The target is a luciferase-like domain-containing protein from Chloroflexota: MLELAGAIADGVLLSWTAASYLDQAIQLVRDGANKAGRDPSEVDISGYLRVVVTDDLEAGRDSLQREIARYAGGGHYQSYFRNTGFDAEMVGAQAARDHSDNPATAAAISVNMQSELGVVGPAEVCRARIEELRGMGLTKPVIAPLTVGDTKDSYERTIKALAL

The starting design is a 67-residue minibinder: SEEAEIIKLIKEFIDYLKDEMSEEEINELIKLLMKLIKNNTLILPKFFEDPEDFKKVFEKYMKKEEN

Predicted complex (target, then binder):
């Protein structure tokens, strides 16, 4: 409920917001602030972004795909993803989950959905994509590192690459 | 106060990792995290692995003026 968050919260953390939906998500927060008589610029807007820096693109995409699939199993995020451009993916994920088929649930997460919801690739690709998202309105990204290989090594690789 | 809340989250991240890192590695990590924060970027890796940790992170980040 982005409008409600804009009306009552000091800040909003956008979660699982597709790059193509960013403008609309931000506008919904600002509309909520306006309806409540608040200055919309006083609502701090941040966004949660899944990132993994890796040269193993297959493993990186698989990691992101599995992370999205954790949320595709039902509830609030199923409806949210359907309404923000991923209806076909959620239909497939729901069908696979109804048969307790975790690999098929992950497989329902399309390449497009992955590219809209996360950042996977070599350091320079990830840095460029994050700056692109920043220019689209994600000015305060909160990075959730994904894992490729050993988790600690993967997190350090991503942190070091993004700090350059 | 936003700065104070960010420092608190960094301390929680360091506490998560400190049993597996040397003092030198921790100091280097802190430098990298502070550089990222200077560029309006925060790293929160631990809370990502538990579905309920998202709510905790959201609440902490949104409490920028308290404690």
């Amino acid at each position: 409920m982005l409008e409600l968050a804009g009306a009552i919260a000091d800040g909003v953390l956008l979660s699982w917001t597709a790059a193509s939906y960013l403008d609309q998500a931000i506008q919904l927060v600002r509309d909520g602030a306006n309806k409540a008589g608040r200055d919309p610029s006083e609502v701090d807007i941040s966004g949660y972004l899944r990132v993994v820096v890796t040269d193993d693109l297959e493993a990186g995409r698989d990691s992101l795909q599995r992370e999205i699939a954790r949320y595709a199993g039902g509830g609030h995020y199923q409806s949210y993803f359907r309404n923000t451009g991923f209806d076909a993916e959620m239909v497939g994920a729901q069908a696979a989950r109804d048969h307790s088929d975790n690999p098929a649930t992950a497989a329902a997460i399309s390449v497009n959905m992955q590219s809209e919801l996360g950042v996977v690739g070599p350091a320079e690709v990830c840095r460029a994509r994050i700056e692109e998202l920043r220019g689209m309105g994600l000015t305060k990204p909160v990075i959730a590192p994904l894992t490729v290989g050993d988790t600690k090594d993967s997190y350090e690789r991503t942190i070091k690459a993004l700090a350059l | 106060s936003e700065e104070a809340e960010i420092i608190k989250l960094i301390k929680e991240f360091i506490d998560y990792l400190k049993d597996e890192m040397s003092e030198e590695e921790i100091n280097e990590l802190i430098k990298l995290l502070m550089k990222l924060i200077k560029n309006n970027t925060l790293i929160l890796p631990k809370f990502f692995e538990d579905p309920e940790d998202f709510k905790k992170v959201f609440e902490k980040y949104m409490k920028k003026e308290e404690n």

On the target, the site spans a strand running from Pro141 to Pro145, neighbouring strands carrying Leu13 and Tyr48, and a helical stretch from Thr151 to Ala163, with Glu131 and Arg134 on another helix. Every structure and binding outcome here is computed, not measured. Edits are always to the binder, and the starting design cannot be placed reliably on the target.

## Mutant 1: Leu17Phe and Phe48Tyr

With Leu17Phe and Phe48Tyr, predicted affinity rises over the start. The binder now settles into a defined position. Phe17, in its first helix, lies against target Lys152 and Tyr155, while its loop residue Tyr48 only grazes the target's own Tyr48. The larger, flat surface at 17 may help, but the edits cannot be separated. Both carry forward.

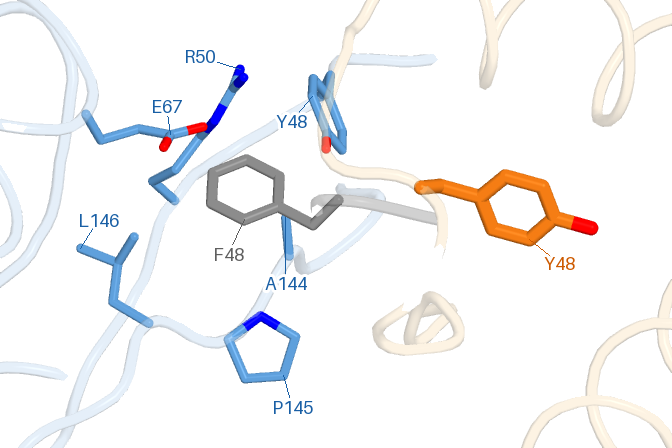
Phe48Tyr near target Tyr48, Arg50 and Pro145, with the old side chain gray, the new one orange and target residues blue. Throughout, dashed lines are the polar contacts of just the one model drawn; the text counts only contacts that most of the models share.

## Mutant 2: Leu36Ile and Met62Phe

Leu36Ile with Met62Phe gives a predicted gain. In the binder's second helix, Ile36 keeps leucine's contacts with target Leu162 and Ala163 and adds Ile159. In the third, Phe62 rests on target Leu13 and Ser46, where methionine had no lasting partner. Both plausibly bury more nonpolar surface. Binder Leu33 also reaches target Ile159, and binder Asn39 and Asn40 gain hydrogen bonds. This becomes the best design so far.

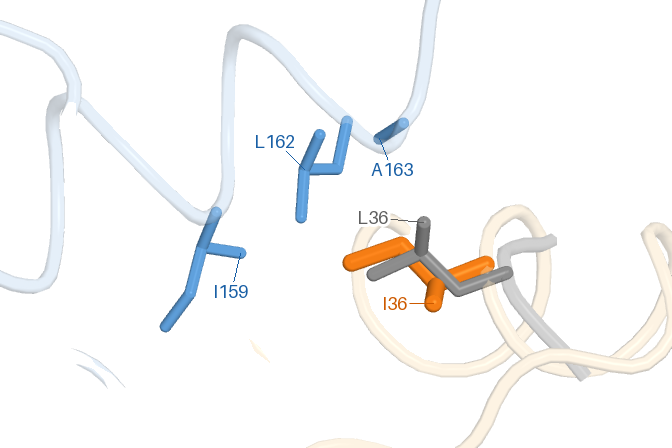
Leu36Ile beside target Ile159, Leu162 and Ala163.

## Mutant 3: Asn39Gly

Asn39Gly brings a large predicted loss and is set aside. At the end of the binder's second helix, Asn39 hydrogen-bonds to target Glu131 and makes a backbone hydrogen bond with Arg134. Glycine removes the amide and loosens the chain, either of which could explain why the complex no longer models reliably.

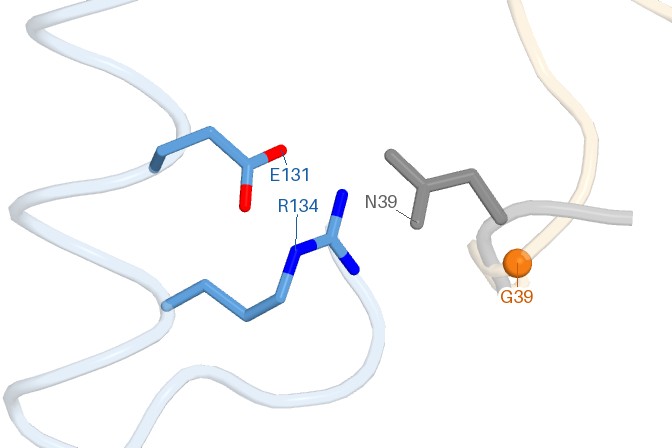
Asn39Gly overlaid on the earlier pose, with target Glu131 and Arg134.

## Mutant 4: Pro45His and Phe62Leu

Pro45His and Phe62Leu come out far behind in the prediction, with no dependable placement. Binder Pro45 only brushes target Tyr155 but may stiffen its loop, and leucine at 62 offers target Leu13 and Ser46 less surface than the ring does. Either could matter, and neither is kept.

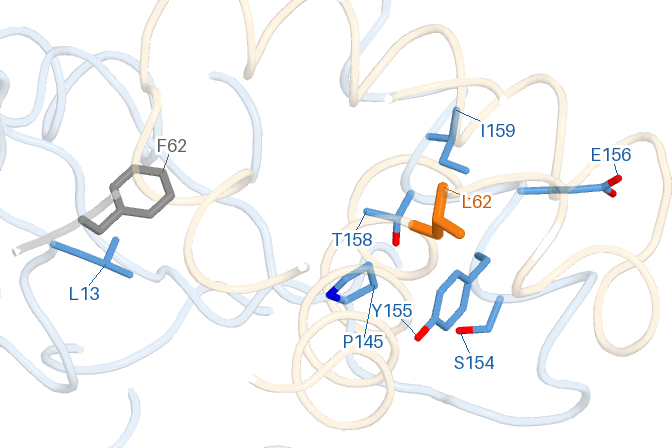
Phe62Leu overlaid on the earlier pose, with target residues including Leu13.

## Mutant 5: Lys63Pro

With Lys63Pro, predicted binding is much weaker. Binder Lys63 sits just past the third helix, against target Ala9. Proline restricts the backbone and removes its hydrogen-bond donor, which may disturb neighbouring Phe62. The binding mode becomes uncertain, and lysine stays.

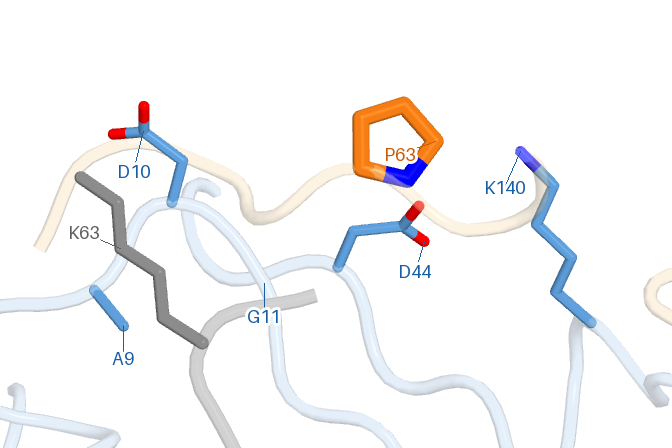
Lys63Pro overlaid on the earlier pose, near target Ala9, Asp10 and Gly11.

## Mutant 6: Phe17Tyr

Phe17Tyr makes predicted affinity fall sharply. Binder Phe17 lies against target Lys152 and Tyr155, and with tyrosine no clear arrangement emerges. The only addition is a hydroxyl, which might be crowded or buried without a partner. Phenylalanine is retained.

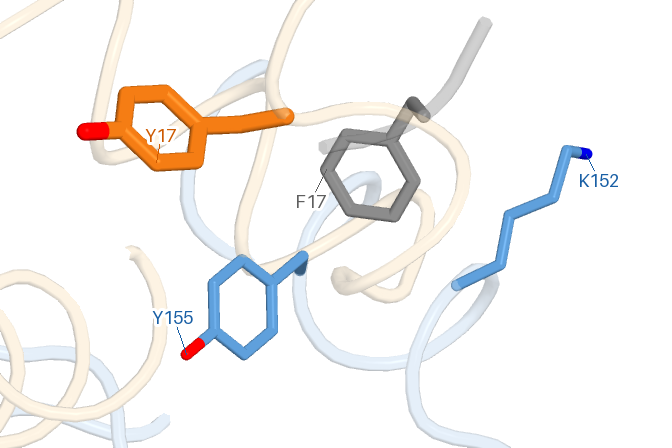
Phe17Tyr overlaid on the earlier pose, with target Lys152 and Tyr155.

## Mutant 7: Pro45Tyr and Glu65Ile

Pro45Tyr with Glu65Ile produces a heavy predicted loss and is discarded. Glu65, in the binder's tail, touches target Met1 and hydrogen-bonds to its backbone, a bond that isoleucine's side chain cannot make. The binder again loses its defined position when Pro45 is replaced, though a second edit clouds both cases.

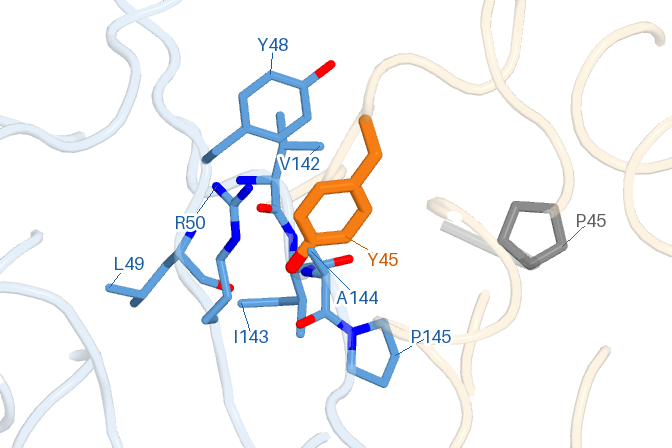
Pro45Tyr overlaid on the earlier pose, near target Tyr48, Ala144 and Pro145.

## Mutant 8: Leu32Phe and Phe62Ala

For Leu32Phe and Phe62Ala, predicted binding is far weaker, and the complex is unresolved. Leu32, in the binder's second helix, meets target Ile159 and Ala163, where a ring may fit differently. Alanine at 62 removes most of the side chain that covers target Leu13. The blame cannot be apportioned, and both are dropped.

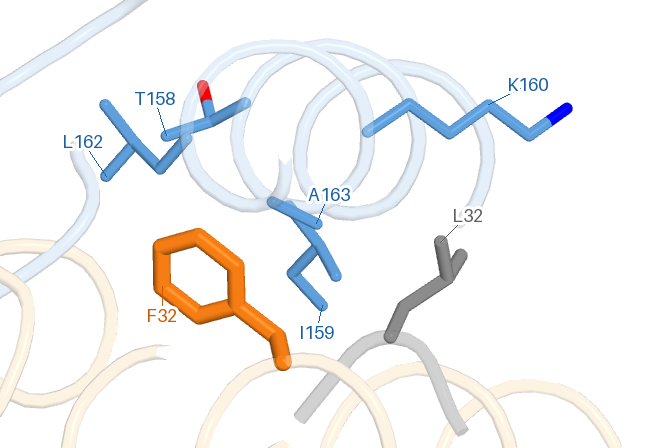
Leu32Phe overlaid on the earlier pose, with target Ile159, Lys160 and Ala163.

## Mutant 9: Asn39Leu and Phe54Tyr

Asn39Leu and Phe54Tyr lower predicted affinity steeply and are not kept. Leucine's side chain cannot hydrogen-bond to target Glu131, while tyrosine adds a hydroxyl where the binder's third helix meets target Tyr48. No reliable placement survives. Together with the glycine result, this suggests a preference for a polar group at 39.

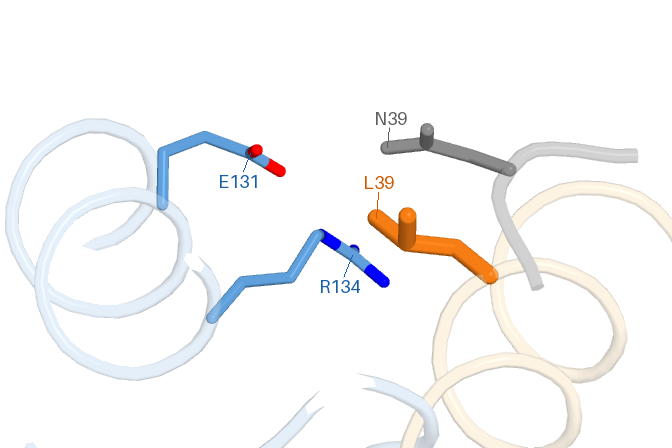
Asn39Leu overlaid on the earlier pose, with target Glu131 and Arg134.

## Mutant 10: Glu25Gln

Glu25Gln comes out well behind in the prediction, a large loss, so glutamate stays. Binder Glu25, in the second helix, has no persistent target partner, and the contacts do not explain why the placement dissolves. Such sensitivity suggests a marginal pose, a reason to read the preceding losses cautiously.

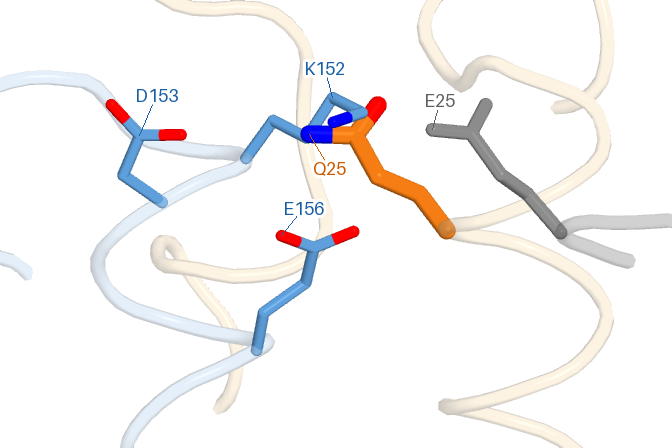
Glu25Gln overlaid on the earlier pose, near target Lys152, Asp153 and Glu156.

## Mutant 11: Phe47Gly

Phe47Gly yields a large predicted gain. The ring, in the loop after the binder's strand, only skims target Tyr155, and glycine makes no lasting contact, but the whole binder shifts. Its Tyr16 now lies against target Lys152, with a backbone hydrogen bond, and its Phe17 meets Glu156. Binder Phe13 and Phe17 leave target Tyr155, and binder Asn40 loses its backbone bond to Arg134. Removing bulk or freeing the loop probably allows better seating. This is now the best design so far.

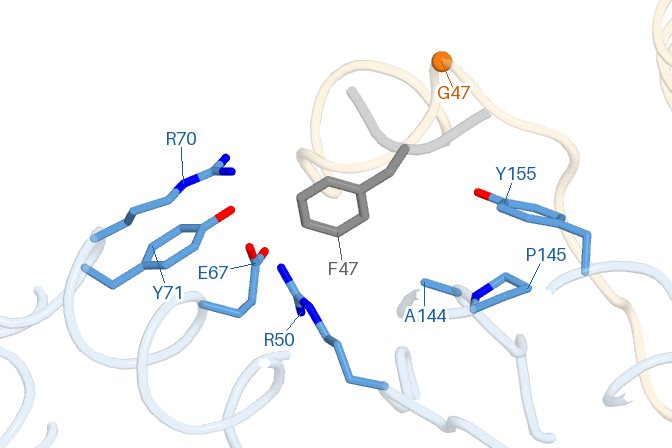
Phe47Gly near target Arg50, Tyr71 and Tyr155.

## Mutant 12: Glu2Lys

Glu2Lys leaves predicted affinity essentially unchanged. A salt bridge from the binder's first helix to target Lys140 gives way to neighbouring positive charges. Binder Met21 gains target Glu156, while binder Tyr61 loses Gly11 packing and its Asp44 hydrogen bond. The salt bridge appears dispensable, perhaps because it is exposed to water. The edit is not adopted.

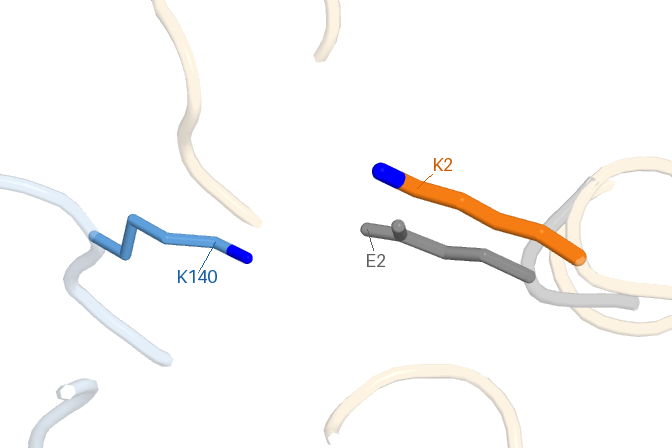
Glu2Lys beside target Lys140.

## Mutant 13: Ile43Val and Phe54Met

With Ile43Val and Phe54Met, predicted affinity falls. On the binder's strand, the shorter valine keeps target Ile143 and Pro145 but no longer reaches Ile159. Met54 retains the ring's partners, target Leu13, Tyr48 and Val142. The binder's first helix also slips back toward target Tyr155, losing the Tyr16–Lys152 and Phe17–Glu156 contacts. Looser packing is a plausible cause, and neither edit is kept.

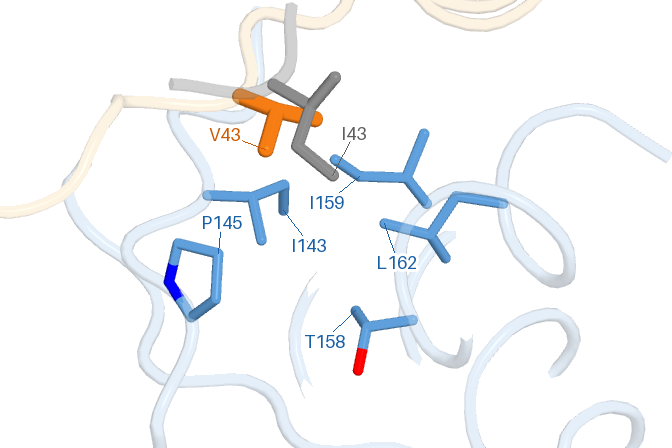
Ile43Val with target Ile143, Pro145 and Ile159.

## Mutant 14: Leu44His

Leu44His causes a large predicted loss. This binder strand residue keeps its backbone hydrogen bond to target Ile143 but loses its packing against Tyr48 and Val142, and the first helix again slides toward target Tyr155. Strand pairing alone seems insufficient without a well-fitting nonpolar side chain. Leucine stays.

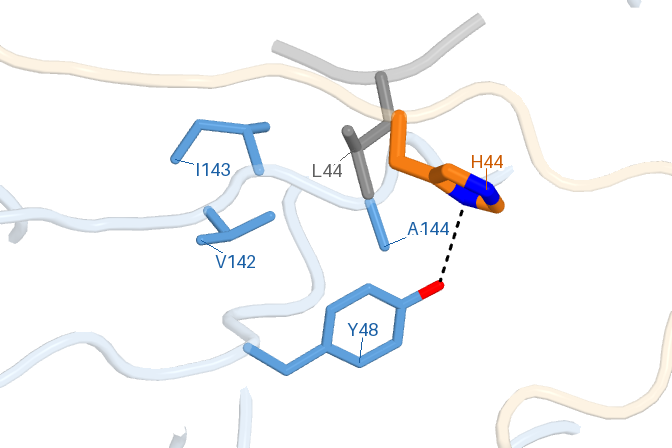
Leu44His with target Tyr48, Val142 and Ile143.

## Mutant 15: Phe13Thr and Leu44Tyr

Phe13Thr and Leu44Tyr weaken predicted binding greatly and are rejected. Threonine replaces a ring in the binder's first helix that touches target Ile159, while tyrosine puts a larger, partly polar group beside target Tyr48 and Val142. The binder cannot be placed with confidence, and either edit could be responsible.

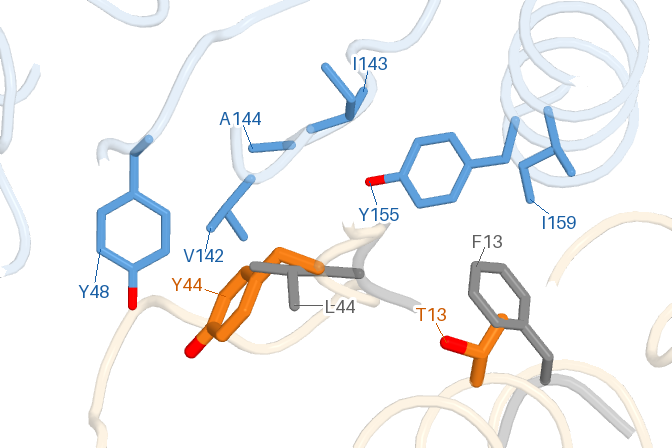
Leu44Tyr and Phe13Thr with target Tyr48, Val142, Tyr155 and Ile159.

## Mutant 16: Leu29Arg and Leu44Ile

Leu29Arg with Leu44Ile falls far behind in the prediction. Arg29, in the binder's second helix, keeps target Ile159 and adds a salt bridge to Glu156, which binder Phe17 leaves. Ile44 preserves the strand pairing and target Tyr48 contact but trades Val142 for Ala144. As with histidine, Val142 is lost, so leucine's shape may matter, although arginine could contribute. Neither edit carries forward.

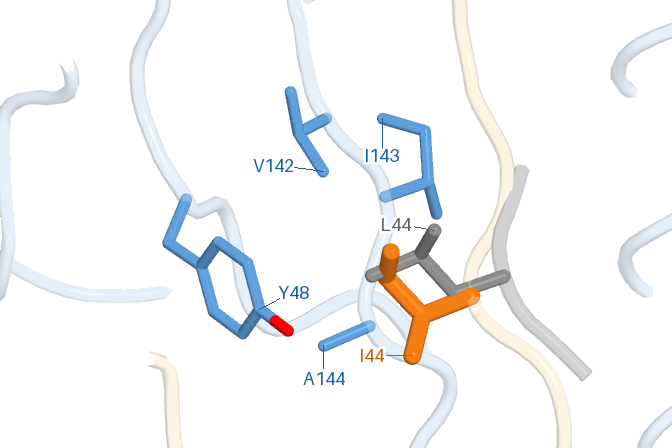
Leu44Ile with target Tyr48, Val142 and Ala144.

## Mutant 17: Leu32Glu and Thr41Ile

Leu32Glu and Thr41Ile finish about level in the prediction. Binder Glu32 gives up target Ile159, keeps Ala163 and forms a salt bridge with Lys160. Ile41, just before the binder's strand, swaps a hydrogen bond to target Arg134 for packing, still touching Pro141 and Ile143. Binder Asn39 gains a hydrogen bond to Arg134 while losing Glu131. These exchanges may offset one another, and the best design so far stands.

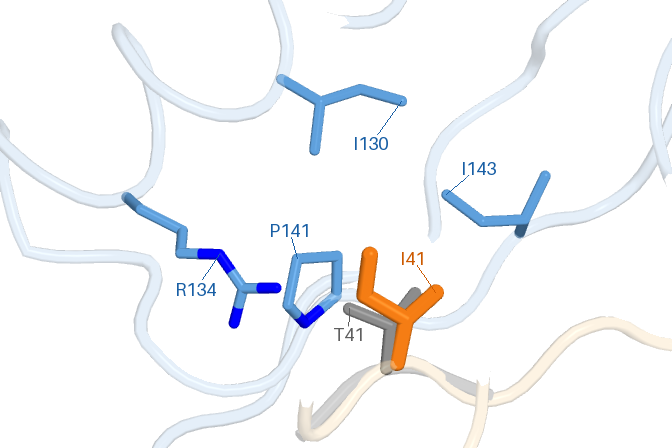
Thr41Ile with target Arg134, Pro141 and Ile143.

## Mutant 18: Tyr16Glu and Leu32Trp

Under Tyr16Glu and Leu32Trp, predicted binding is weaker. Binder Glu16 loses tyrosine's hold on target Lys152 despite the complementary charge, while Trp32 keeps leucine's partners, target Ile159, Lys160 and Ala163. The binder's Glu2 and Glu20 salt bridges also go, and its first helix returns toward target Tyr155. The contacts point toward position 16, without isolating it. Both edits are dropped.

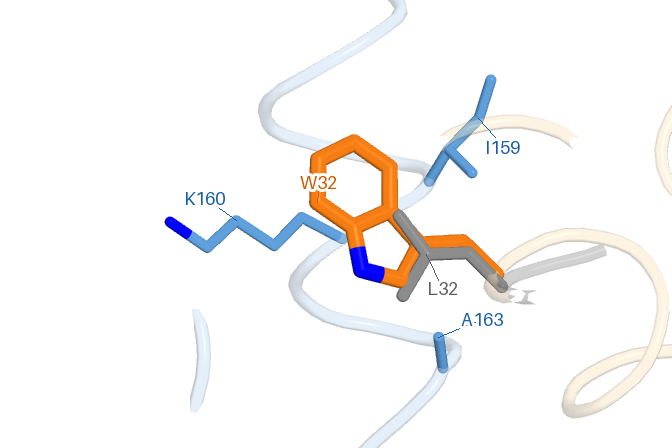
Leu32Trp with target Ile159, Lys160 and Ala163.

## What this target wants

The best design overall is mutant 11, which combines Leu17Phe, Leu36Ile, Phe47Gly, Phe48Tyr and Met62Phe and is far ahead of the start in predicted affinity: SEEAEIIKLIKEFIDYFKDEMSEEEINELIKLLMKIIKNNTLILPKGYEDPEDFKKVFEKYFKKEEN

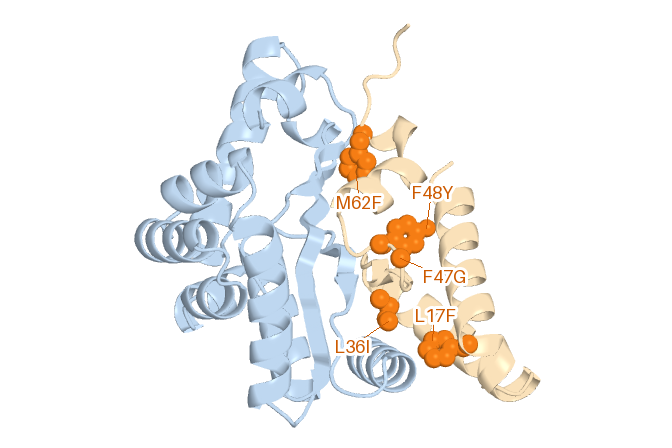
The final complex, with the target pale blue, the binder pale orange and side chains that differ from the start as orange spheres.

The predictions favor a short binder strand that pairs with target Pro141 and Ile143 and carries well-fitted aliphatic side chains: Ile43 reaching target Ile159, and Leu44 against target Tyr48 and Val142. Around it they favor nonpolar packing, with binder Phe13, Leu29, Leu33 and Ile36 on target Ile159, and binder Phe54 and Phe62 on target Leu13. Many of these preferences rest on paired edits or modelled contacts alone.

They also favor aromatic Tyr16 and Phe17 against target Lys152, a polar Asn39 near target Glu131 and Arg134, and glycine rather than phenylalanine at binder position 47. Binder position 2 tolerates charge reversal, and 32 and 41 tolerate a joint exchange of polar and nonpolar character.

The predictions argue against replacing binder Leu44, adding a hydroxyl at 17, putting proline at 63 or, less certainly, disturbing Pro45. They give no sign that an added salt bridge improves on close nonpolar packing.